# Designing a minibinder against cytochrome c biogenesis protein CcsA

Target, bacterial CcsA: MFSKLNLAVAGLLFAGTTAAQTPPPAYEDKYCSGCHAVDQKMVGPALKDVATKYRNQPDAKTYLAQKIRNGGVGVWGNIPMPAADLTDSELKSLVDWITSLK

Starting minibinder: DEDDEDELSDEDLRLLKLFTRKLARRAFRGKDPNKNVLRIFKVFYKFVRRAARKADGDKKKEMKAFAKKLKKLIKKAKKALQ

Co-folded model of the target and the binder:
Amino acid sequence: MFSKLNLAVAGLLFAGTTAAQTPPPAYEDKYCSGCHAVDQKMVGPALKDVATKYRNQPDAKTYLAQKIRNGGVGVWGNIPMPAADLTDSELKSLVDWITSLK
Amino acid sequence: DEDDEDELSDEDLRLLKLFTRKLARRAFRGKDPNKNVLRIFKVFYKFVRRAARKADGDKKKEMKAFAKKLKKLIKKAKKALQ
């Protein structure tokens, strides 16, 4: 005689670990979403394309942080990307999120 | 030509005008614009002015009119930040 054990569902705790993580608040609050979609070009490039271009660079996060803070032009087209006025925490969250996109 | 960085295609001009209208609506409707909104308008104003110098005819007129609109948005954003 053996009792029945329901070993149910413990293995589902890794529920998606947010594969395409939720955008940080600065994405909307600092108007990034006006020029950048995740998966299509608007005024600026799709953020997935940005992630793909820089994913394999050792300094990708530092480079992107510099571009977001200081702005840039020429890499993606002629319309300049304006510098963003961000706290270091906001900047880090944006860069971490962008580089996580697949 | 010698410097494509100042050229603004018809499609990019359309996108930039659309974005500017959406940004202005979001920034001034119930929300105070922040320094980023002001910086965005200034950067686009400066770029559109440069691009207009290289444009001709009706496109030059269109770009100049859009630059005037951006200048007004810059003034409005500065006032809202005070």

All structures and binding outcomes here come from computer predictions, and none is a measurement.

## Mutant 1: V43T

What does a hydroxyl group do at binder position 43, in helix 3? The starting design has no reliable placement on the target, so its V43 has no known partners.

Result: Predicted binding is essentially unchanged. The mutant is also unplaced, and the starting design stays.

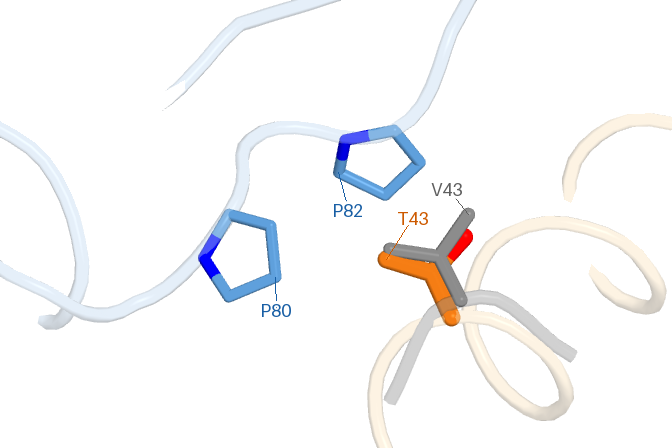
Binder V43T near target P80 and P82, with the old side chain gray, the new one orange and target residues blue. Throughout, dashed lines are the polar contacts of just the one model drawn; the discussion ignores those that don't recur across predictions.

## Mutant 2: D32K

What happens when binder loop residue D32, also without known partners, becomes positively charged?

Result: The mutant scores about level with the start and is set aside. Reversing the charge produces no defined binding position.

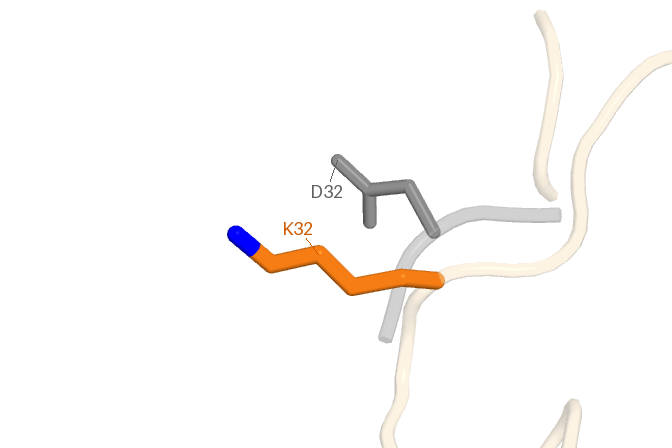
Binder D32K, with no target residue near enough to draw.

## Mutant 3: D32K and V43T

How do these two substitutions behave together in the unplaced binder?

Result: The pair makes no appreciable difference to predicted binding. The complex remains uncertain, and neither is kept.

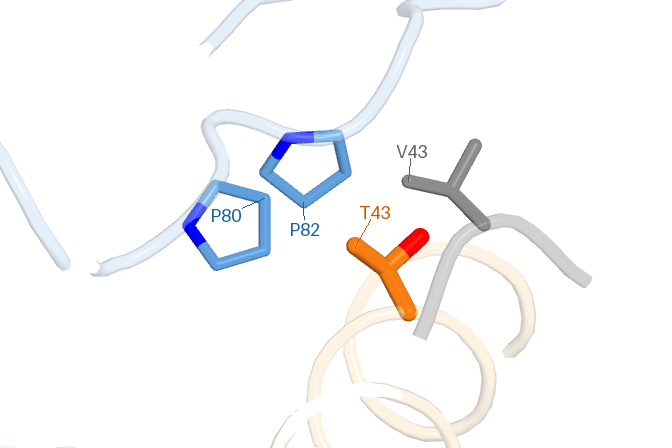
Binder V43T with target P80 and P82.

## Mutant 4: E7D and L23F

What follows from shortening the binder's loop residue E7 and making L23, in helix 2, aromatic? Neither has established contacts.

Result: This mutant ties with the start, more or less. It finds no dependable position either, so the starting design remains.

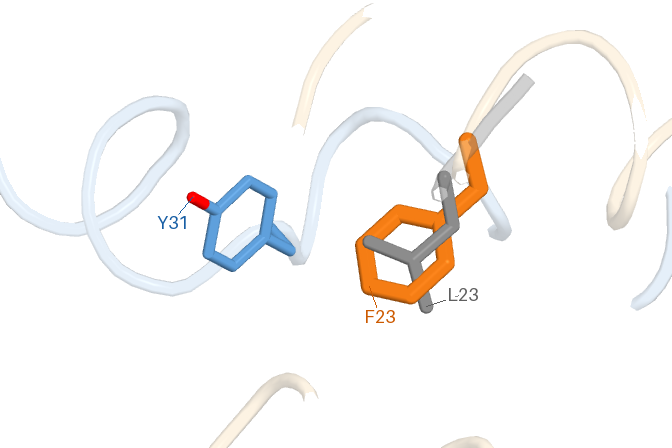
Binder L23F beside target Y31.

## Mutant 5: L23M and R39N

How does the still unplaced binder respond to a flexible methionine at 23 and a neutral asparagine at 39, in helix 3?

Result: It is a better predicted binder and becomes the best design so far. It now has a defined position, with M23 against target Y31, G34 and C35, and N39 grazing target P82 and A83. Methionine may mold to this patch, and losing the long arginine may ease the approach, but their effects cannot be separated.

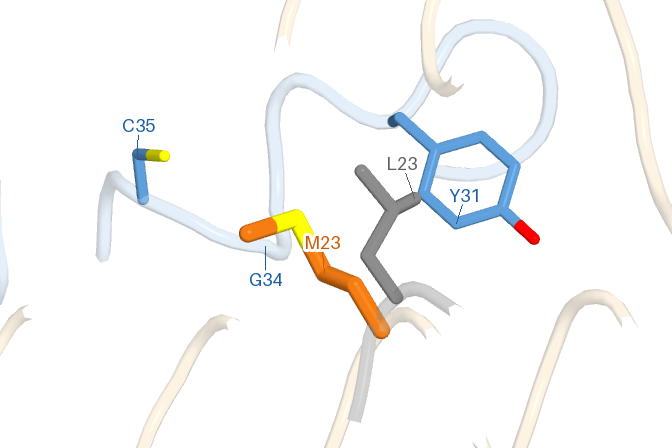
Binder L23M with target Y31, G34 and C35.

## Mutant 6: E5L

Binder E5, in helix 1, just brushes target N78. What does leucine do there?

Result: The substitution is predicted to strengthen binding and is carried forward. L5 lightly touches target V73 and G74 as well as N78. A nonpolar side chain probably suits this uncharged loop better than an acid, though the contact is slight.

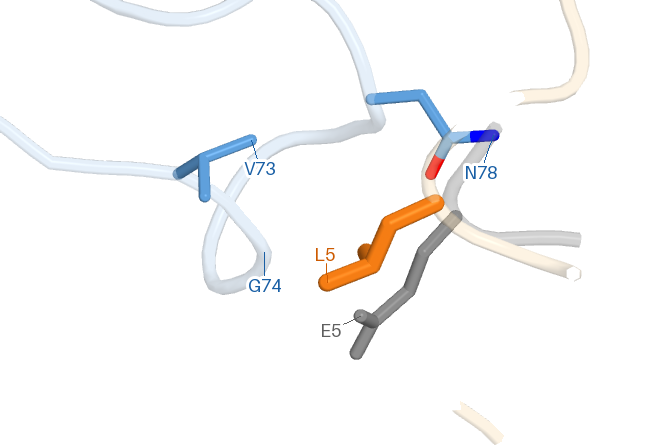
Binder E5L with target V73, G74 and N78.

## Mutant 7: L5F and F19D

Binder L5 skims target V73, G74 and N78, while F19, in helix 2, rests on target M42 and V43. What if the first becomes aromatic and the second acidic?

Result: The mutant scores far below the best design so far, loses its defined position and is dropped. Burying a charge against nonpolar side chains is a plausible cost, although F5 could also contribute.

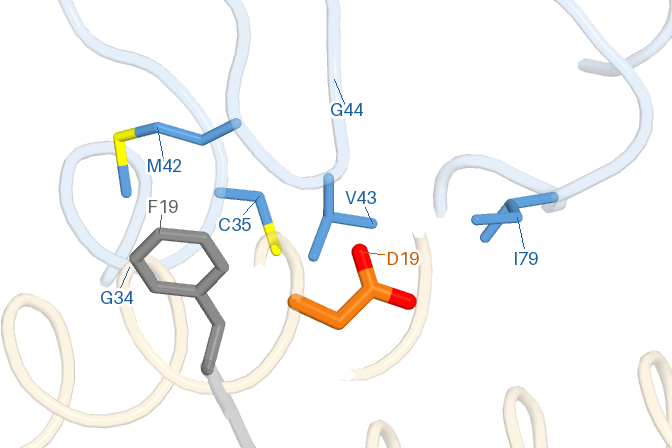
Binder F19D, overlaid on the earlier design's pose, with target residues including M42, V43 and I79.

## Mutant 8: F19W and N36W

Binder F19 covers target M42 and V43. Binder N36, in helix 3, lies against target K30 and D85 and hydrogen-bonds to the D85 backbone. What does tryptophan do at both sites?

Result: The pair is predicted to weaken binding greatly and is discarded. No reliable placement remains, perhaps because one or both large rings crowd the interface.

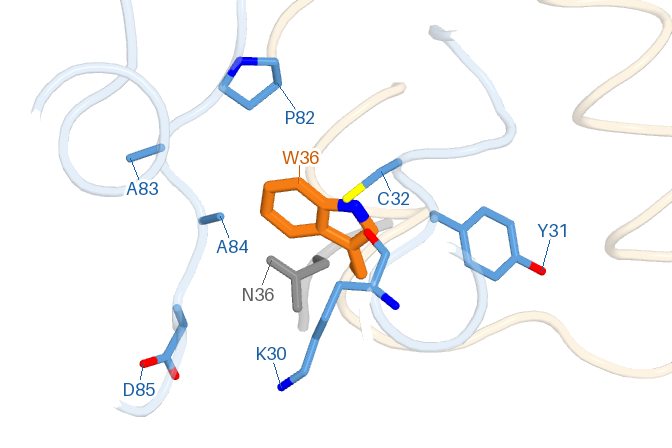
Binder N36W with target residues including K30, Y31 and D85.

## Mutant 9: F19W, V37E and I40M

What if F19W comes with two other helix 3 substitutions? Binder F19 meets target M42 and V43, binder V37 meets target Y31, and binder I40 meets target P82.

Result: This is a much poorer predicted binder and is not kept. W19 trades target M42 for G34 and C35, which binder M23 loses, suggesting that the ring displaces it. E37 no longer holds target Y31, and the backbone hydrogen bond from binder A27 to Y31 disappears. M40 retains target P82, and binder L15 and F44 gain packing on target M42 and P82 respectively, apparently too little to compensate.

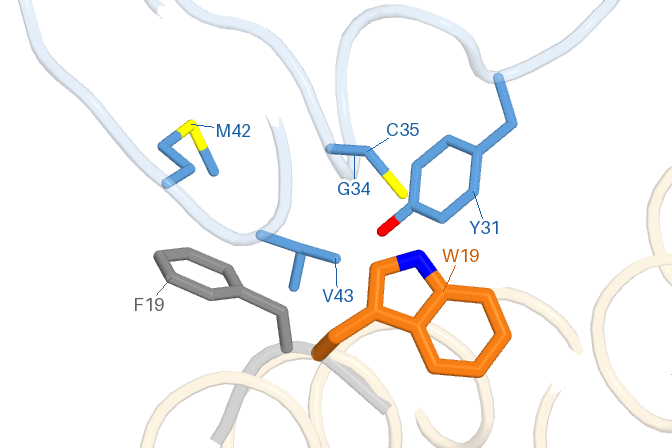
Binder F19W with target Y31, G34, C35, M42 and V43.

## Mutant 10: L5M, N36L and F47W

Binder L5 grazes the target's V73 loop, N36 hydrogen-bonds to the backbone of target D85, and F47, in helix 3, sits on target N78, I79 and P80. How do these three nonpolar replacements fare?

Result: Together they are predicted to diminish binding sharply, and are rejected. The binder's position becomes uncertain. Leucine's side chain cannot hydrogen-bond and tryptophan may be too large, but no single cause is isolated.

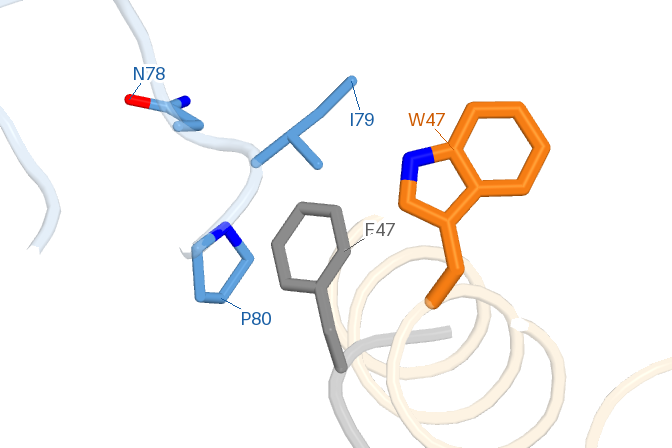
Binder F47W, overlaid on the earlier design's pose, with target N78, I79 and P80.

## Mutant 11: D4E and E7R

Binder D4, in helix 1, and E7 both hydrogen-bond to target N78 through the backbone. What comes of lengthening one and reversing the other's charge?

Result: The mutant scores above the best design so far and replaces it. Both bonds persist, so the contacts do not explain the gain. Arginine might ease repulsion within the binder's very acidic N-terminus.

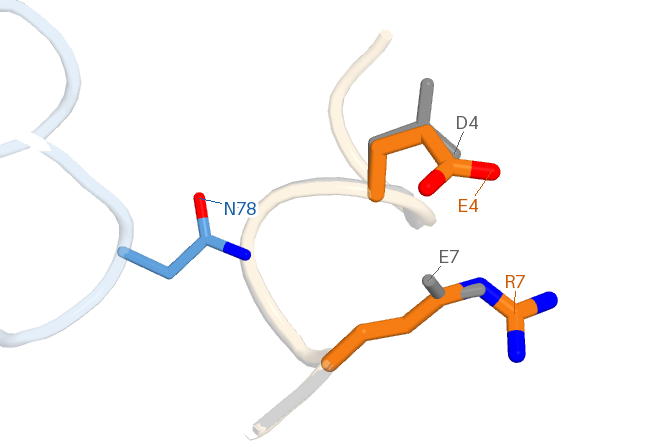
Binder E7R and D4E with target N78.

## Mutant 12: K35R

Binder K35, in helix 3, leans on target D85. How does arginine compare?

Result: It gives a poorer predicted binder, so lysine stays. R35 keeps both the positive charge and the contact with D85, leaving no clear structural explanation.

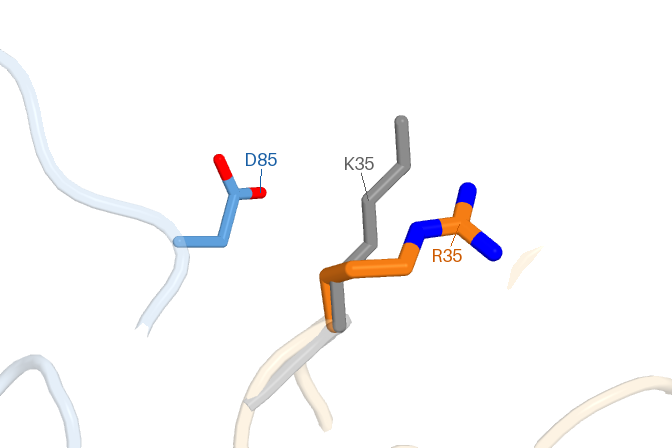
Binder K35R beside target D85.

## Mutant 13: F19I and N36Y

What happens when binder F19, on target M42 and V43, becomes isoleucine, and binder N36, on target K30 and D85, becomes tyrosine?

Result: Predicted binding is greatly weakened, and neither substitution is kept. Y36 retains its partners and the hydrogen bond, and adds target L86. Binder R26, K35 and N39 gain polar bonds to target Y31, D85 and A83, respectively. However, I19 loses target M42, binder M23 loses target C35, and the salt bridge between binder D12 and target K41 breaks. The grip of helix 2 may matter more than the added bonds.

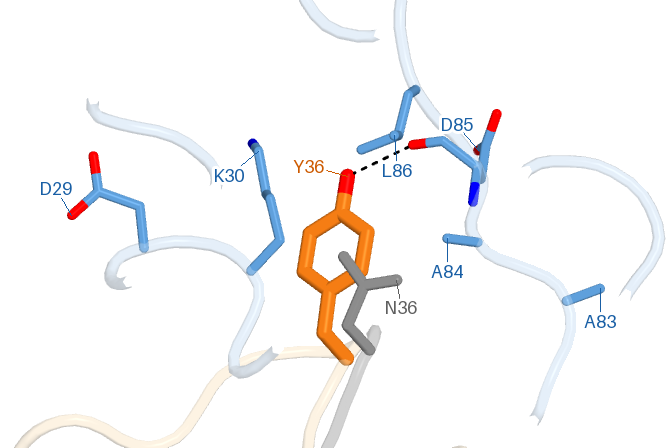
Binder N36Y with target residues including K30, D85 and L86.

## Mutant 14: E4Y, L15W and L16I

Binder E4 has a backbone hydrogen bond to target N78. In helix 2, L15 brushes target K41, M42 and V43, and L16 lies against target I79. What do two aromatics and an isoleucine do here?

Result: The mutant scores far below the best design so far and is abandoned. It has no trustworthy placement. The bulk of W15 or the branching of I16 might disturb helix 2, though Y4 cannot be excluded.

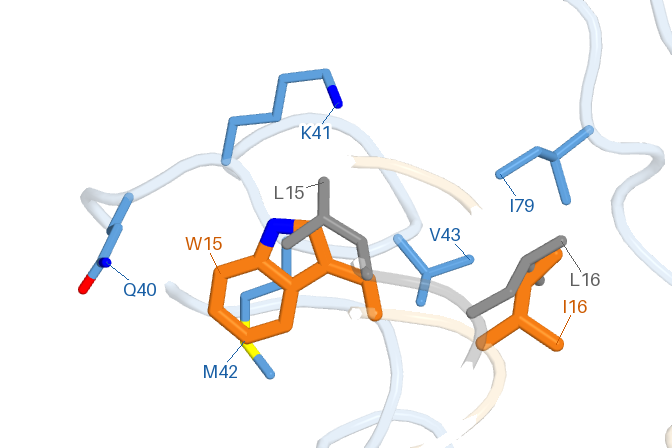
Binder L15W and L16I with target residues including K41, M42, V43 and I79.

## Mutant 15: E4Q, F19G and N39K

Binder E4 bonds to target N78, F19 covers target M42 and V43, and N39 grazes target P82 and A83. What is the effect of neutralizing the first, removing the second's side chain and making the third positive?

Result: The combination is predicted to diminish binding and is left behind. Q4 loses its contact, and G19 only skims target G34 and V43. K39 settles against target P82, while binder L8, L15 and K22 gain contacts with target I79, M42 and S33, respectively. Glycine may leave a gap and loosen the helix, outweighing these gains.

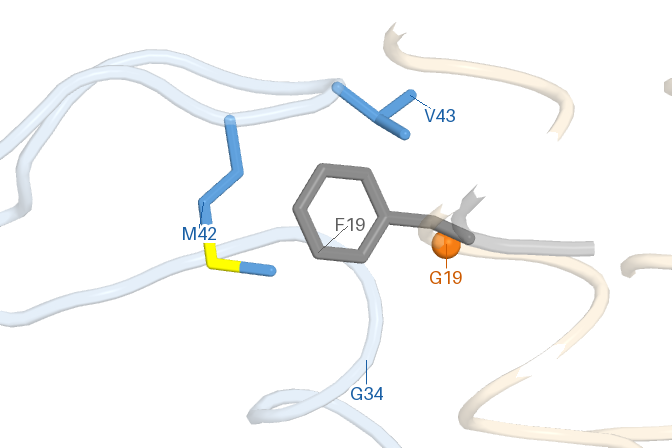
Binder F19G with target G34, M42 and V43.

## Mutant 16: L13F, F19N and I40K

Binder L13, in helix 2, has no lasting target contact, F19 rests on target M42 and V43, and I40 on target P82. What happens when the first becomes aromatic and the other two polar?

Result: The trio is predicted to boost binding, giving a new best design so far. F13 stays off the target, and N19 keeps both partners. K40 reaches target Y31 and C35 as well as P82, and binder L8 and F44 gain packing on target I79 and P82, respectively. Lysine's long carbon chain may bridge the patch while the compact asparagine allows a closer fit, but neither is tested alone.

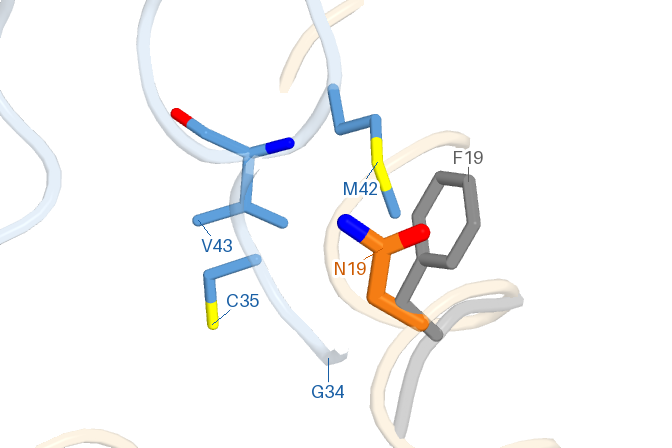
Binder F19N with target G34, C35, M42 and V43.

## Mutant 17: K35R and Y45H

Binder K35 still leans on target D85, while Y45, in helix 3, has no persistent target contact. How do arginine and histidine fare together?

Result: Predicted binding is about the same, so neither is adopted. R35 only brushes D85, and H45 stays clear of the target. The contacts do not reveal why K35R is neutral here but costly in mutant 12.

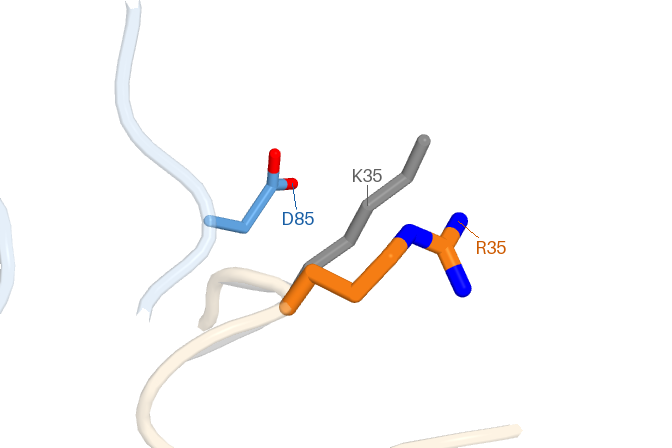
Binder K35R with target D85.

## What the predictions favor

Mutant 16 is the best overall, carrying D4E, E5L, E7R, L13F, F19N, L23M, R39N and I40K. It is a far better predicted binder than the start, with a confidently modelled interface.

Final minibinder: DEDELDRLSDEDFRLLKLNTRKMARRAFRGKDPNKNVLNKFKVFYKFVRRAARKADGDKKKEMKAFAKKLKKLIKKAKKALQ

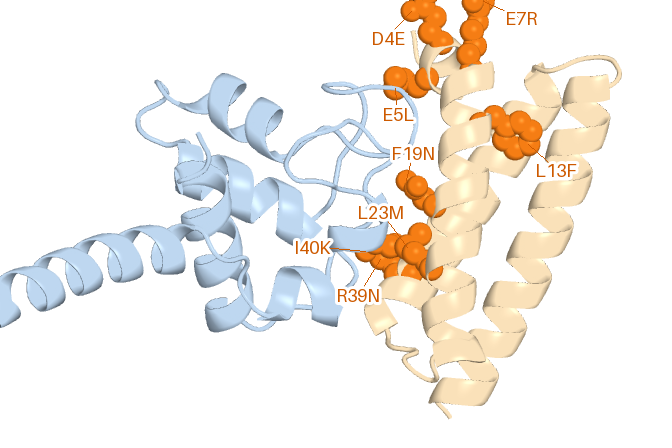
The final complex, with the target pale blue, the binder pale orange and side chains that differ from the start as orange spheres.

The predictions favor covering target Y31, G34, C35 and P82 with long, flexible side chains such as binder M23 and K40, supported by nonpolar V37 on Y31. Target I79, P80 and P82 take hydrophobic packing from binder L8, L16, V43, F44 and F47. Target M42 and V43 are covered by binder L15, L16 and a compact, neutral N19. Phenylalanine also serves at 19, whereas every mutant with aspartate, tryptophan, isoleucine or glycine there scores lower, always alongside other substitutions.

Polar contacts surround this packing. Binder D12 and R26 supply opposite charges to target K41 and E28. Binder N34, N36 and N39 hydrogen-bond to the backbone of target D29, D85 and A83, respectively. The binder's backbone engages target N78 at positions 4 and 7, where glutamate and arginine are favored as a pair, and target Y31 at 27 and 32. Leucine is preferred to glutamate at binder position 5, and arginine offers no advantage over lysine at 35.

The predictions discourage replacing binder N36 with large or nonpolar residues, putting a charge at 37, or adding tryptophan at 15 or 47, though these warnings all rest on combined substitutions. Above all, they disfavor gaining contacts elsewhere at the cost of helix 2's hold on the target.